Biochemist: The target is an antibiotic biosynthesis monooxygenase family protein from Pseudovibrio.

Target sequence: MTKQALEVVEFKLKEGANRDAFMAAAHKTEAFVRGLDGFVNRTLSCSADNTWLDVVEWRDMAAAKEAGKKFMASEHVVEFCSFIDMDSTRMQHLSTHMKM

Starting minibinder: MPPTEEEIDEQLRFNQDLLKMLLREAERLRAEGGKKSKERLRKIYALQEKAFDAMQELMDAKQALQEQQ

The predicted pose of the binder on its target:
Amino acid sequence: MTKQALEVVEFKLKEGANRDAFMAAAHKTEAFVRGLDGFVNRTLSCSADNTWLDVVEWRDMAAAKEAGKKFMASEHVVEFCSFIDMDSTRMQHLSTHMKM
Amino acid sequence: MPPTEEEIDEQLRFNQDLLKMLLREAERLRAEGGKKSKERLRKIYALQEKAFDAMQELMDAKQALQEQQ
Repeated sequence: MTKQALEVVEFKLKEGANRDAFMAAAHKTEAFVRGLDGFVNRTLSCSADNTWLDVVEWRDMAAAKEAGKKFMASEHVVEFCSFIDMDSTRMQHLSTHMKM
Repeated sequence: MPPTEEEIDEQLRFNQDLLKMLLREAERLRAEGGKKSKERLRKIYALQEKAFDAMQELMDAKQALQEQQ
């Protein structure tokens, strides 16, 4: 059975970034990301210490990697990433072993 | 012949820095607008894709090296 993949990106926003403006930019990516092959779901969360976690489920690892390349090649990457402190960004691809 | 973890980390840092530079240039070009900026943006997006693909391959290689330990 092919295991689903999680793409987990942790980041902080740039100093002085407007949170509402960032969320508006994130919402603009919804249709694009939902339309990428292999998309399952996405959860964008923020901790009390202002650390963001963007978790996207993909059908499998190949779909996750292809989707990341397509996002990077799209016009949506510029506005979304303009809010992010890129030095703070950490990304992982994880294989799902259990889901309830 | 296989790369060391240090060599992989150096290549990861190079591609991360390149991606940051490309995103800053893309931001500038979007703010300028116009036909020439759109053409340059397409080239920037292609380079972003290549840098990201290289980073994915390097992360896979690093994980494989760590699993040998």

Structural biologist: All structures and binding outcomes here are computed predictions rather than assay results.

Biochemist: What does lysine in place of the binder's Tyr45 do?

Structural biologist: The mutant is predicted to bind much more weakly. Tyr45, on the second helix, covers the target's Ala73, Ser74, Glu75 and Val78. With lysine, no reliable complex emerges; a charged tip may suit that partly nonpolar patch poorly.

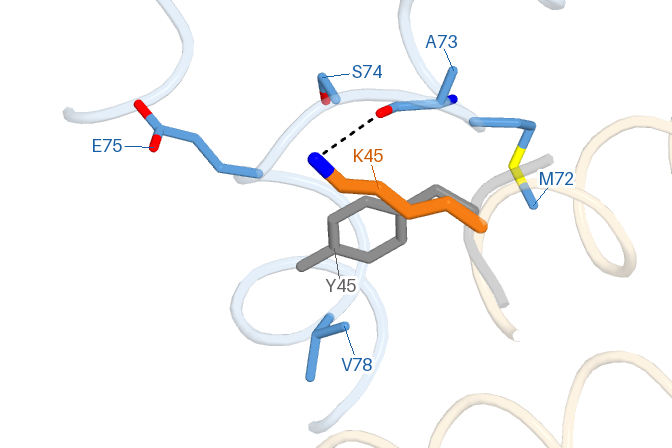
Lysine in place of Tyr45 near target Ala73, Glu75 and Val78, with the old side chain gray, the new orange and the target blue. Dashes in these pictures mark polar contacts in a single prediction; the discussion ignores those that don't recur across predictions.

Biochemist: And alanine in place of Glu27, leucine in place of Tyr45 and valine in place of Phe52?

Structural biologist: Predicted binding is far worse. Glu27, on the first helix, normally meets target Ser82, while Phe52, on the second, lies against Gly68, Lys69, Met72 and Met91. Shrinking these side chains may leave gaps, but the mutant's placement is uncertain and no single change can be blamed.

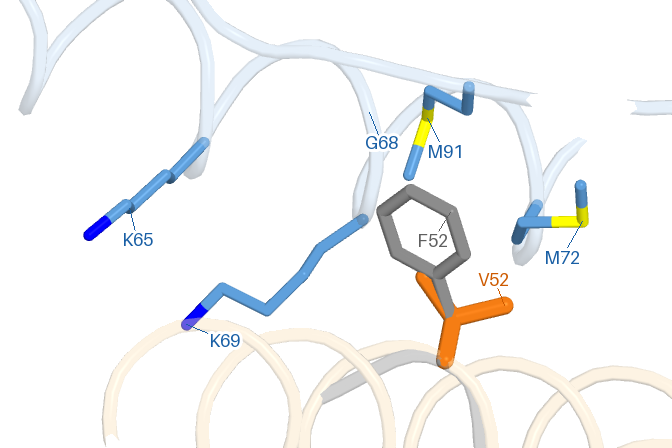
Valine in place of Phe52, overlaid on the earlier pose, near target Gly68, Lys69, Met72 and Met91.

Biochemist: Glutamate in place of Asp53?

Structural biologist: That is predicted to bind much more tightly and becomes the baseline. Both acids touch target Lys69 and form a salt bridge with it. Glutamate's extra carbon might ease the geometry, though the unchanged contacts don't explain so large a gain.

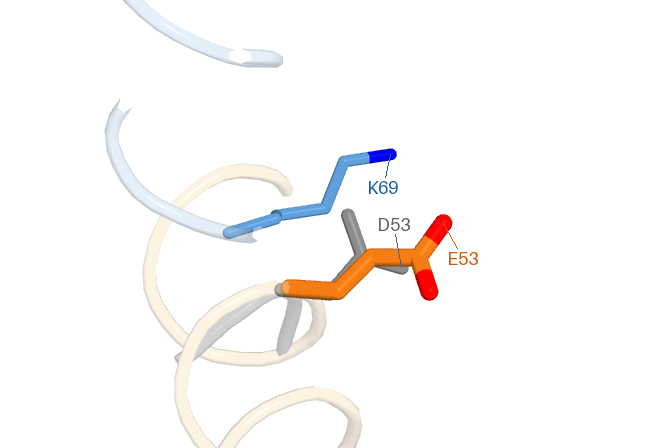
Glutamate in place of Asp53 beside target Lys69.

Biochemist: What about tyrosine in place of Gln16, isoleucine in place of Tyr45 and phenylalanine in place of Glu49?

Structural biologist: Together they are predicted to be very harmful. Gln16, on the first helix, only grazes target Met86 and Thr89, whereas Glu49 rests against Lys69 and Ala73. Losing an acid beside a lysine could matter, but without a dependable pose the cause stays open.

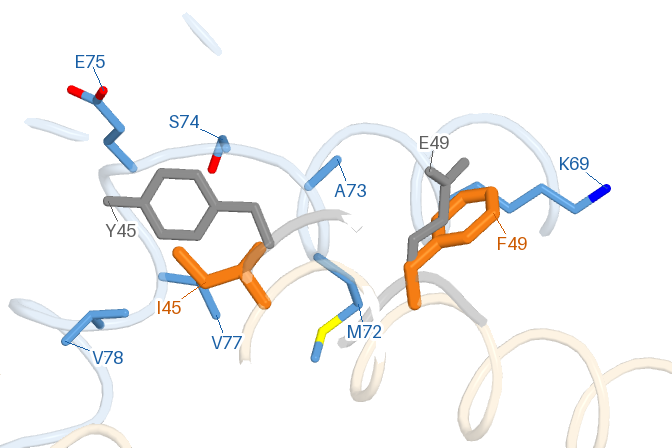
Isoleucine in place of Tyr45 and phenylalanine in place of Glu49, near target Lys69, Ala73 and Val78.

Biochemist: Phenylalanine in place of Gln56?

Structural biologist: It is predicted to bind far worse. Glutamine hydrogen-bonds to the backbone of target Lys65. The ring cannot, and instead contacts Met61, Ala64, Lys65 and His93. The binder shifts, gaining some first-helix contacts but losing its Lys20 salt bridge to target Asp87 and its hold on Val77, which may explain the cost.

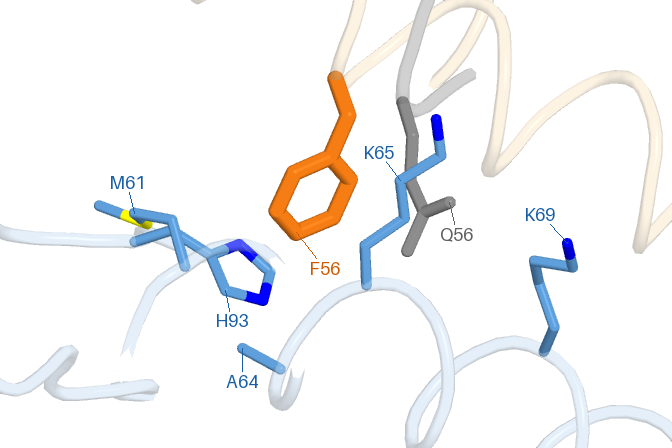
Phenylalanine in place of Gln56 among target Met61, Ala64, Lys65 and His93.

Biochemist: Glutamine in place of Ala26, leucine in place of Glu49 and glutamate in place of Asp60?

Structural biologist: Much weaker binding is predicted, with no trustworthy pose. In the baseline, Ala26 sits against target Val78 and Asp60 pairs with Lys65. Crowding at 26 or the lost charge at 49 are possible causes, but neither is isolated.

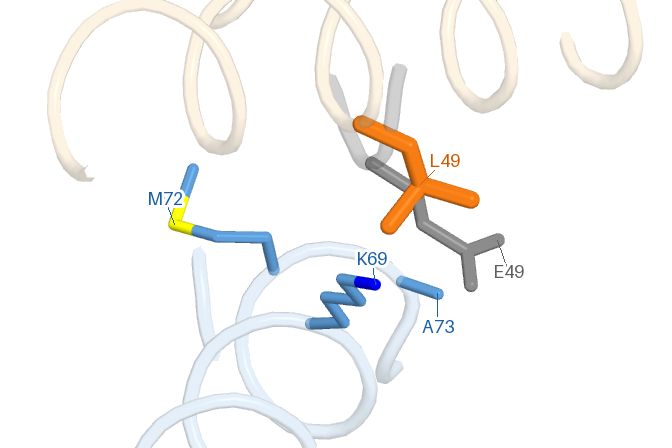
Leucine in place of Glu49 near target Lys69, Met72 and Ala73.

Biochemist: Lysine in place of Gln16, phenylalanine in place of Gln56 and asparagine in place of Glu57?

Structural biologist: This mutant is predicted to bind better, and all three changes carry forward. Lys16 hydrogen-bonds to the target backbone at Met86, Asp87 and Thr89, as suits an amine facing carbonyls. Phe56 lies against Lys65 and His93. Asn57 hydrogen-bonds to Lys65, where Glu57 had no lasting contact, and binder Glu53 also reaches that lysine as Asp60 lets go. Since phenylalanine alone was unfavorable, its companions seem to compensate.

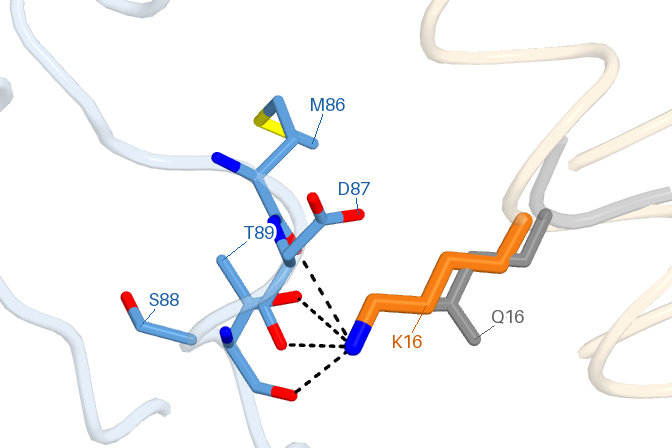
Lysine in place of Gln16 beside target Met86, Asp87 and Thr89.

Biochemist: Alanine in place of Glu49, alone?

Structural biologist: The change is predicted to be very harmful. Alanine offers less surface to target Lys69 and Ala73, and no charge, which may matter in this background. The mutant cannot be placed with confidence.

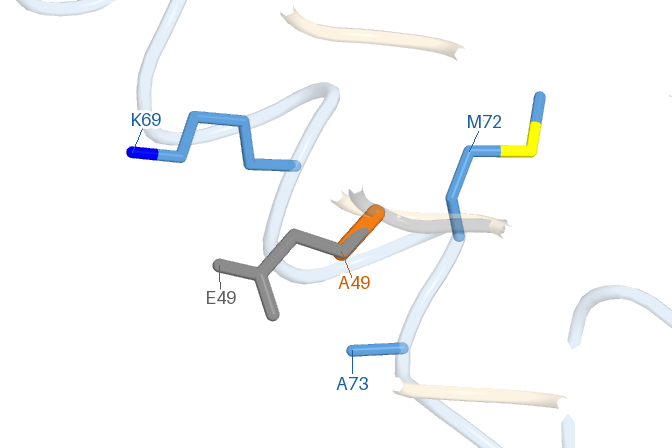
Alanine in place of Glu49, overlaid on the earlier pose, near target Lys69 and Ala73.

Biochemist: Alanine in place of Tyr45, tyrosine in place of Phe52 and asparagine in place of Phe56?

Structural biologist: The combination is predicted to bind worse. Tyr52 keeps the ring's contacts and adds a hydrogen bond to target Glu7. However, Ala45 reaches only Ala73, Asn56 merely brushes the surface, and Asn57 releases Lys65. The lost packing plausibly outweighs the new bond.

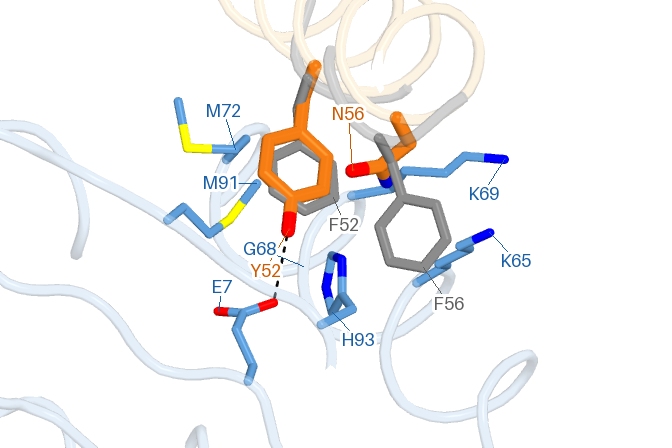
Tyrosine in place of Phe52 and asparagine in place of Phe56, near target Glu7, Lys65, Met72 and His93.

Biochemist: Histidine in place of Phe56?

Structural biologist: Binding is predicted to be much weaker. Histidine still touches target Lys65 and His93, but binder Glu53 and Asn57 lose contacts with Lys65, which regains Asp60, and Leu19 leaves target Met72. The smaller, more polar ring may support this arrangement less well.

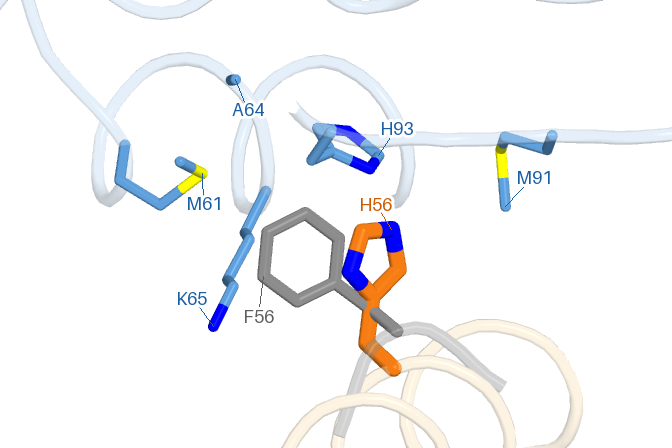
Histidine in place of Phe56 near target Lys65 and His93.

Biochemist: Asparagine in place of Lys16, aspartate in place of Phe52 and isoleucine in place of Phe56?

Structural biologist: They are predicted to bind far worse, and no convincing complex forms. The amine that reaches the target backbone is gone, along with both rings. Aspartate between target Met72 and Met91 would probably be costly, though the effects can't be separated.

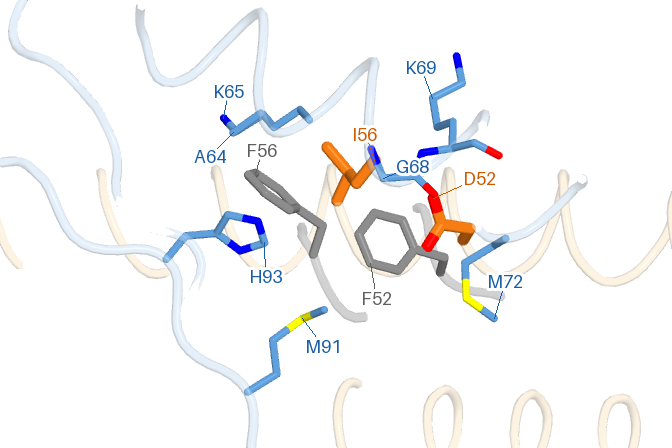
Aspartate in place of Phe52 and isoleucine in place of Phe56, near target Lys65, Met72, Met91 and His93.

Biochemist: Tryptophan in place of Glu27, isoleucine in place of Gln48 and tyrosine in place of Phe52?

Structural biologist: The prediction is for much worse binding. Trp27 spreads over target Val78, Glu79 and Ser82, and Tyr52 keeps phenylalanine's neighbors. Ile48 still touches Met72 but cannot make glutamine's hydrogen bond to its backbone. That loss is one suspect among the combined changes.

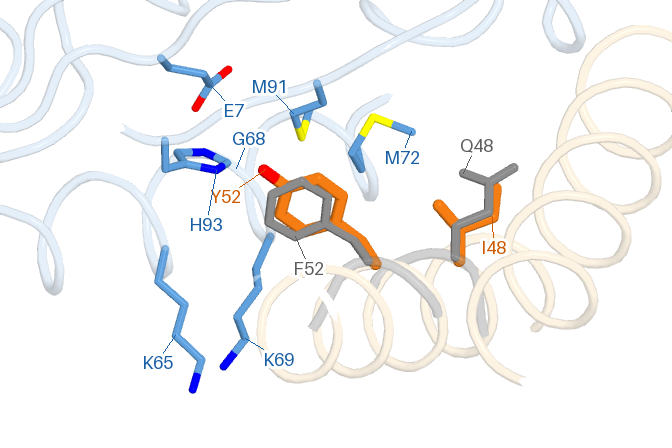
Tyrosine in place of Phe52 and isoleucine in place of Gln48, near target Gly68, Lys69, Met72 and Met91.

Biochemist: Glutamine in place of Phe52?

Structural biologist: This is predicted to bind more weakly. Glutamine retains target Lys69 and Met72 but misses Gly68 and Met91, and binder Asn57 loses its bond to Lys65. A flat ring seems better at filling the space over the glycine.

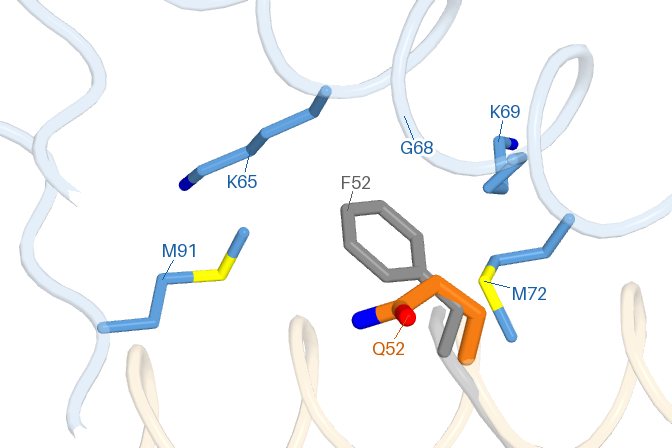
Glutamine in place of Phe52 near target Gly68, Lys69, Met72 and Met91.

Biochemist: Lysine in place of Arg30?

Structural biologist: It is predicted to be harmless, with no real gain, so the baseline stays. Both residues lean on target Val78 from the first helix, presumably through their carbon chains.

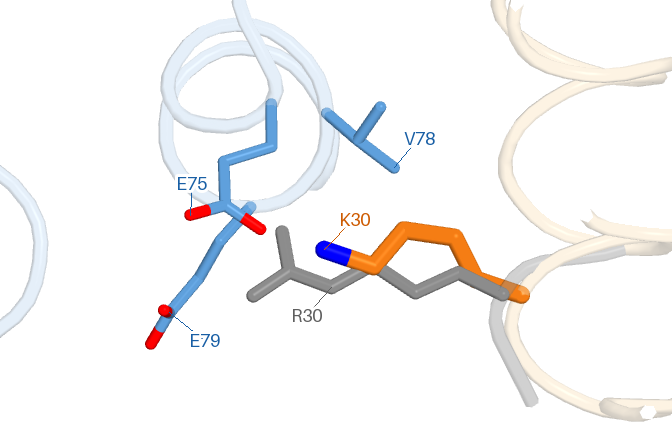
Lysine in place of Arg30 beside target Val78.

Biochemist: Glutamine in place of Leu47, alanine in place of Glu49 and aspartate in place of Glu53?

Structural biologist: Predicted binding is about the same, and the baseline stands. Position 47 stays off the target, Ala49 keeps only Lys69, and Asp53 preserves salt bridges to Lys65 and Lys69. The contacts don't explain why Ala49 is tolerated here, but the preferences at 49 and 53 apparently depend on context.

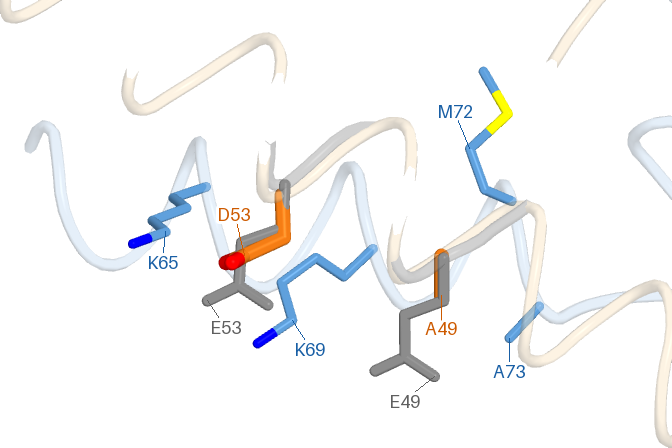
Aspartate in place of Glu53 and alanine in place of Glu49, near target Lys65, Lys69 and Ala73.

Biochemist: Glutamate in place of Arg24, glutamine in place of Arg30 and leucine in place of Tyr45?

Structural biologist: The mutant is predicted to bind more tightly and becomes the baseline. Position 24 makes no lasting contact either way, and Gln30 keeps target Val78. Leu45 covers Ala73, Ser74 and Glu75 but gives up Val78. Binder Leu41 gains Glu75 and Glu27 settles against Ser82, while Lys16 loses its bond to Met86. No single change earns the credit, though leucine can evidently serve at 45.

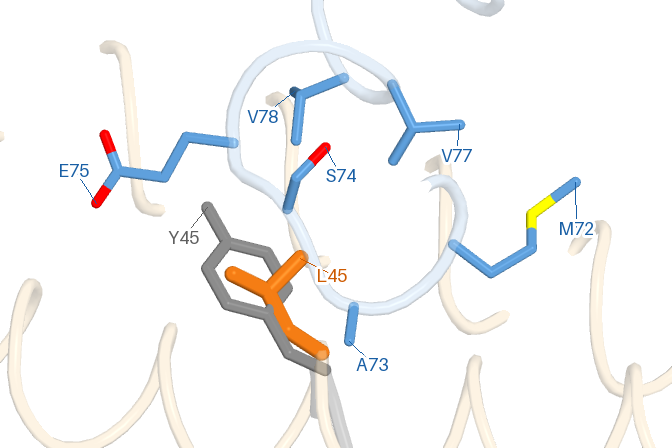
Leucine in place of Tyr45 near target Ala73, Ser74, Glu75 and Val78.

Biochemist: Which design is best overall?

Structural biologist: That last mutant, predicted to bind far better than the start. It carries Lys16, Glu24, Gln30, Leu45, Glu53, Phe56 and Asn57.

Final sequence: MPPTEEEIDEQLRFNKDLLKMLLEEAERLQAEGGKKSKERLRKILALQEKAFEAMFNLMDAKQALQEQQ

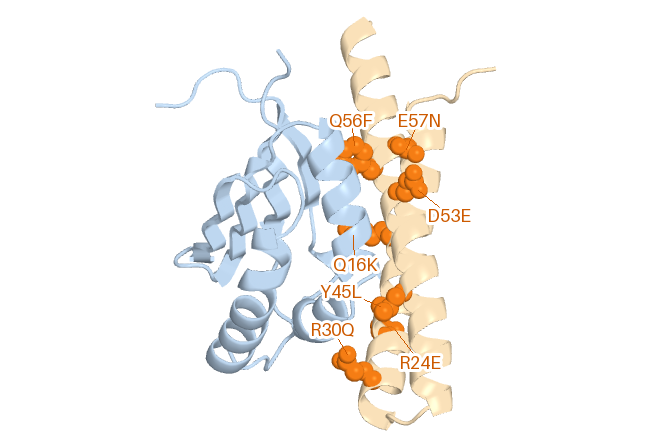
The final complex, with the target pale blue, the binder pale orange and side chains differing from the start as orange spheres.

Biochemist: So what does this target want?

Structural biologist: The predictions favor a nonpolar center: binder Phe52 over target Gly68, Met72 and Met91, with leucine or tyrosine at 45. Leu19, Leu23 and Met59 add packing, though they were never varied.

Around that center, they favor polar partners: Lys16 and Gln48 for the target backbone, Lys20 for Asp87, an acid at 53 for Lys69, and Asn57 for Lys65. Glutamate is the safer choice at 49, while 30 is tolerant. Phe56 is favored in the company of Lys16 and Asn57.

They disfavor lysine at 45, small or polar replacements at 52, and histidine at 56. Above all, changes need judging together, because the same side chain can fare differently in another background.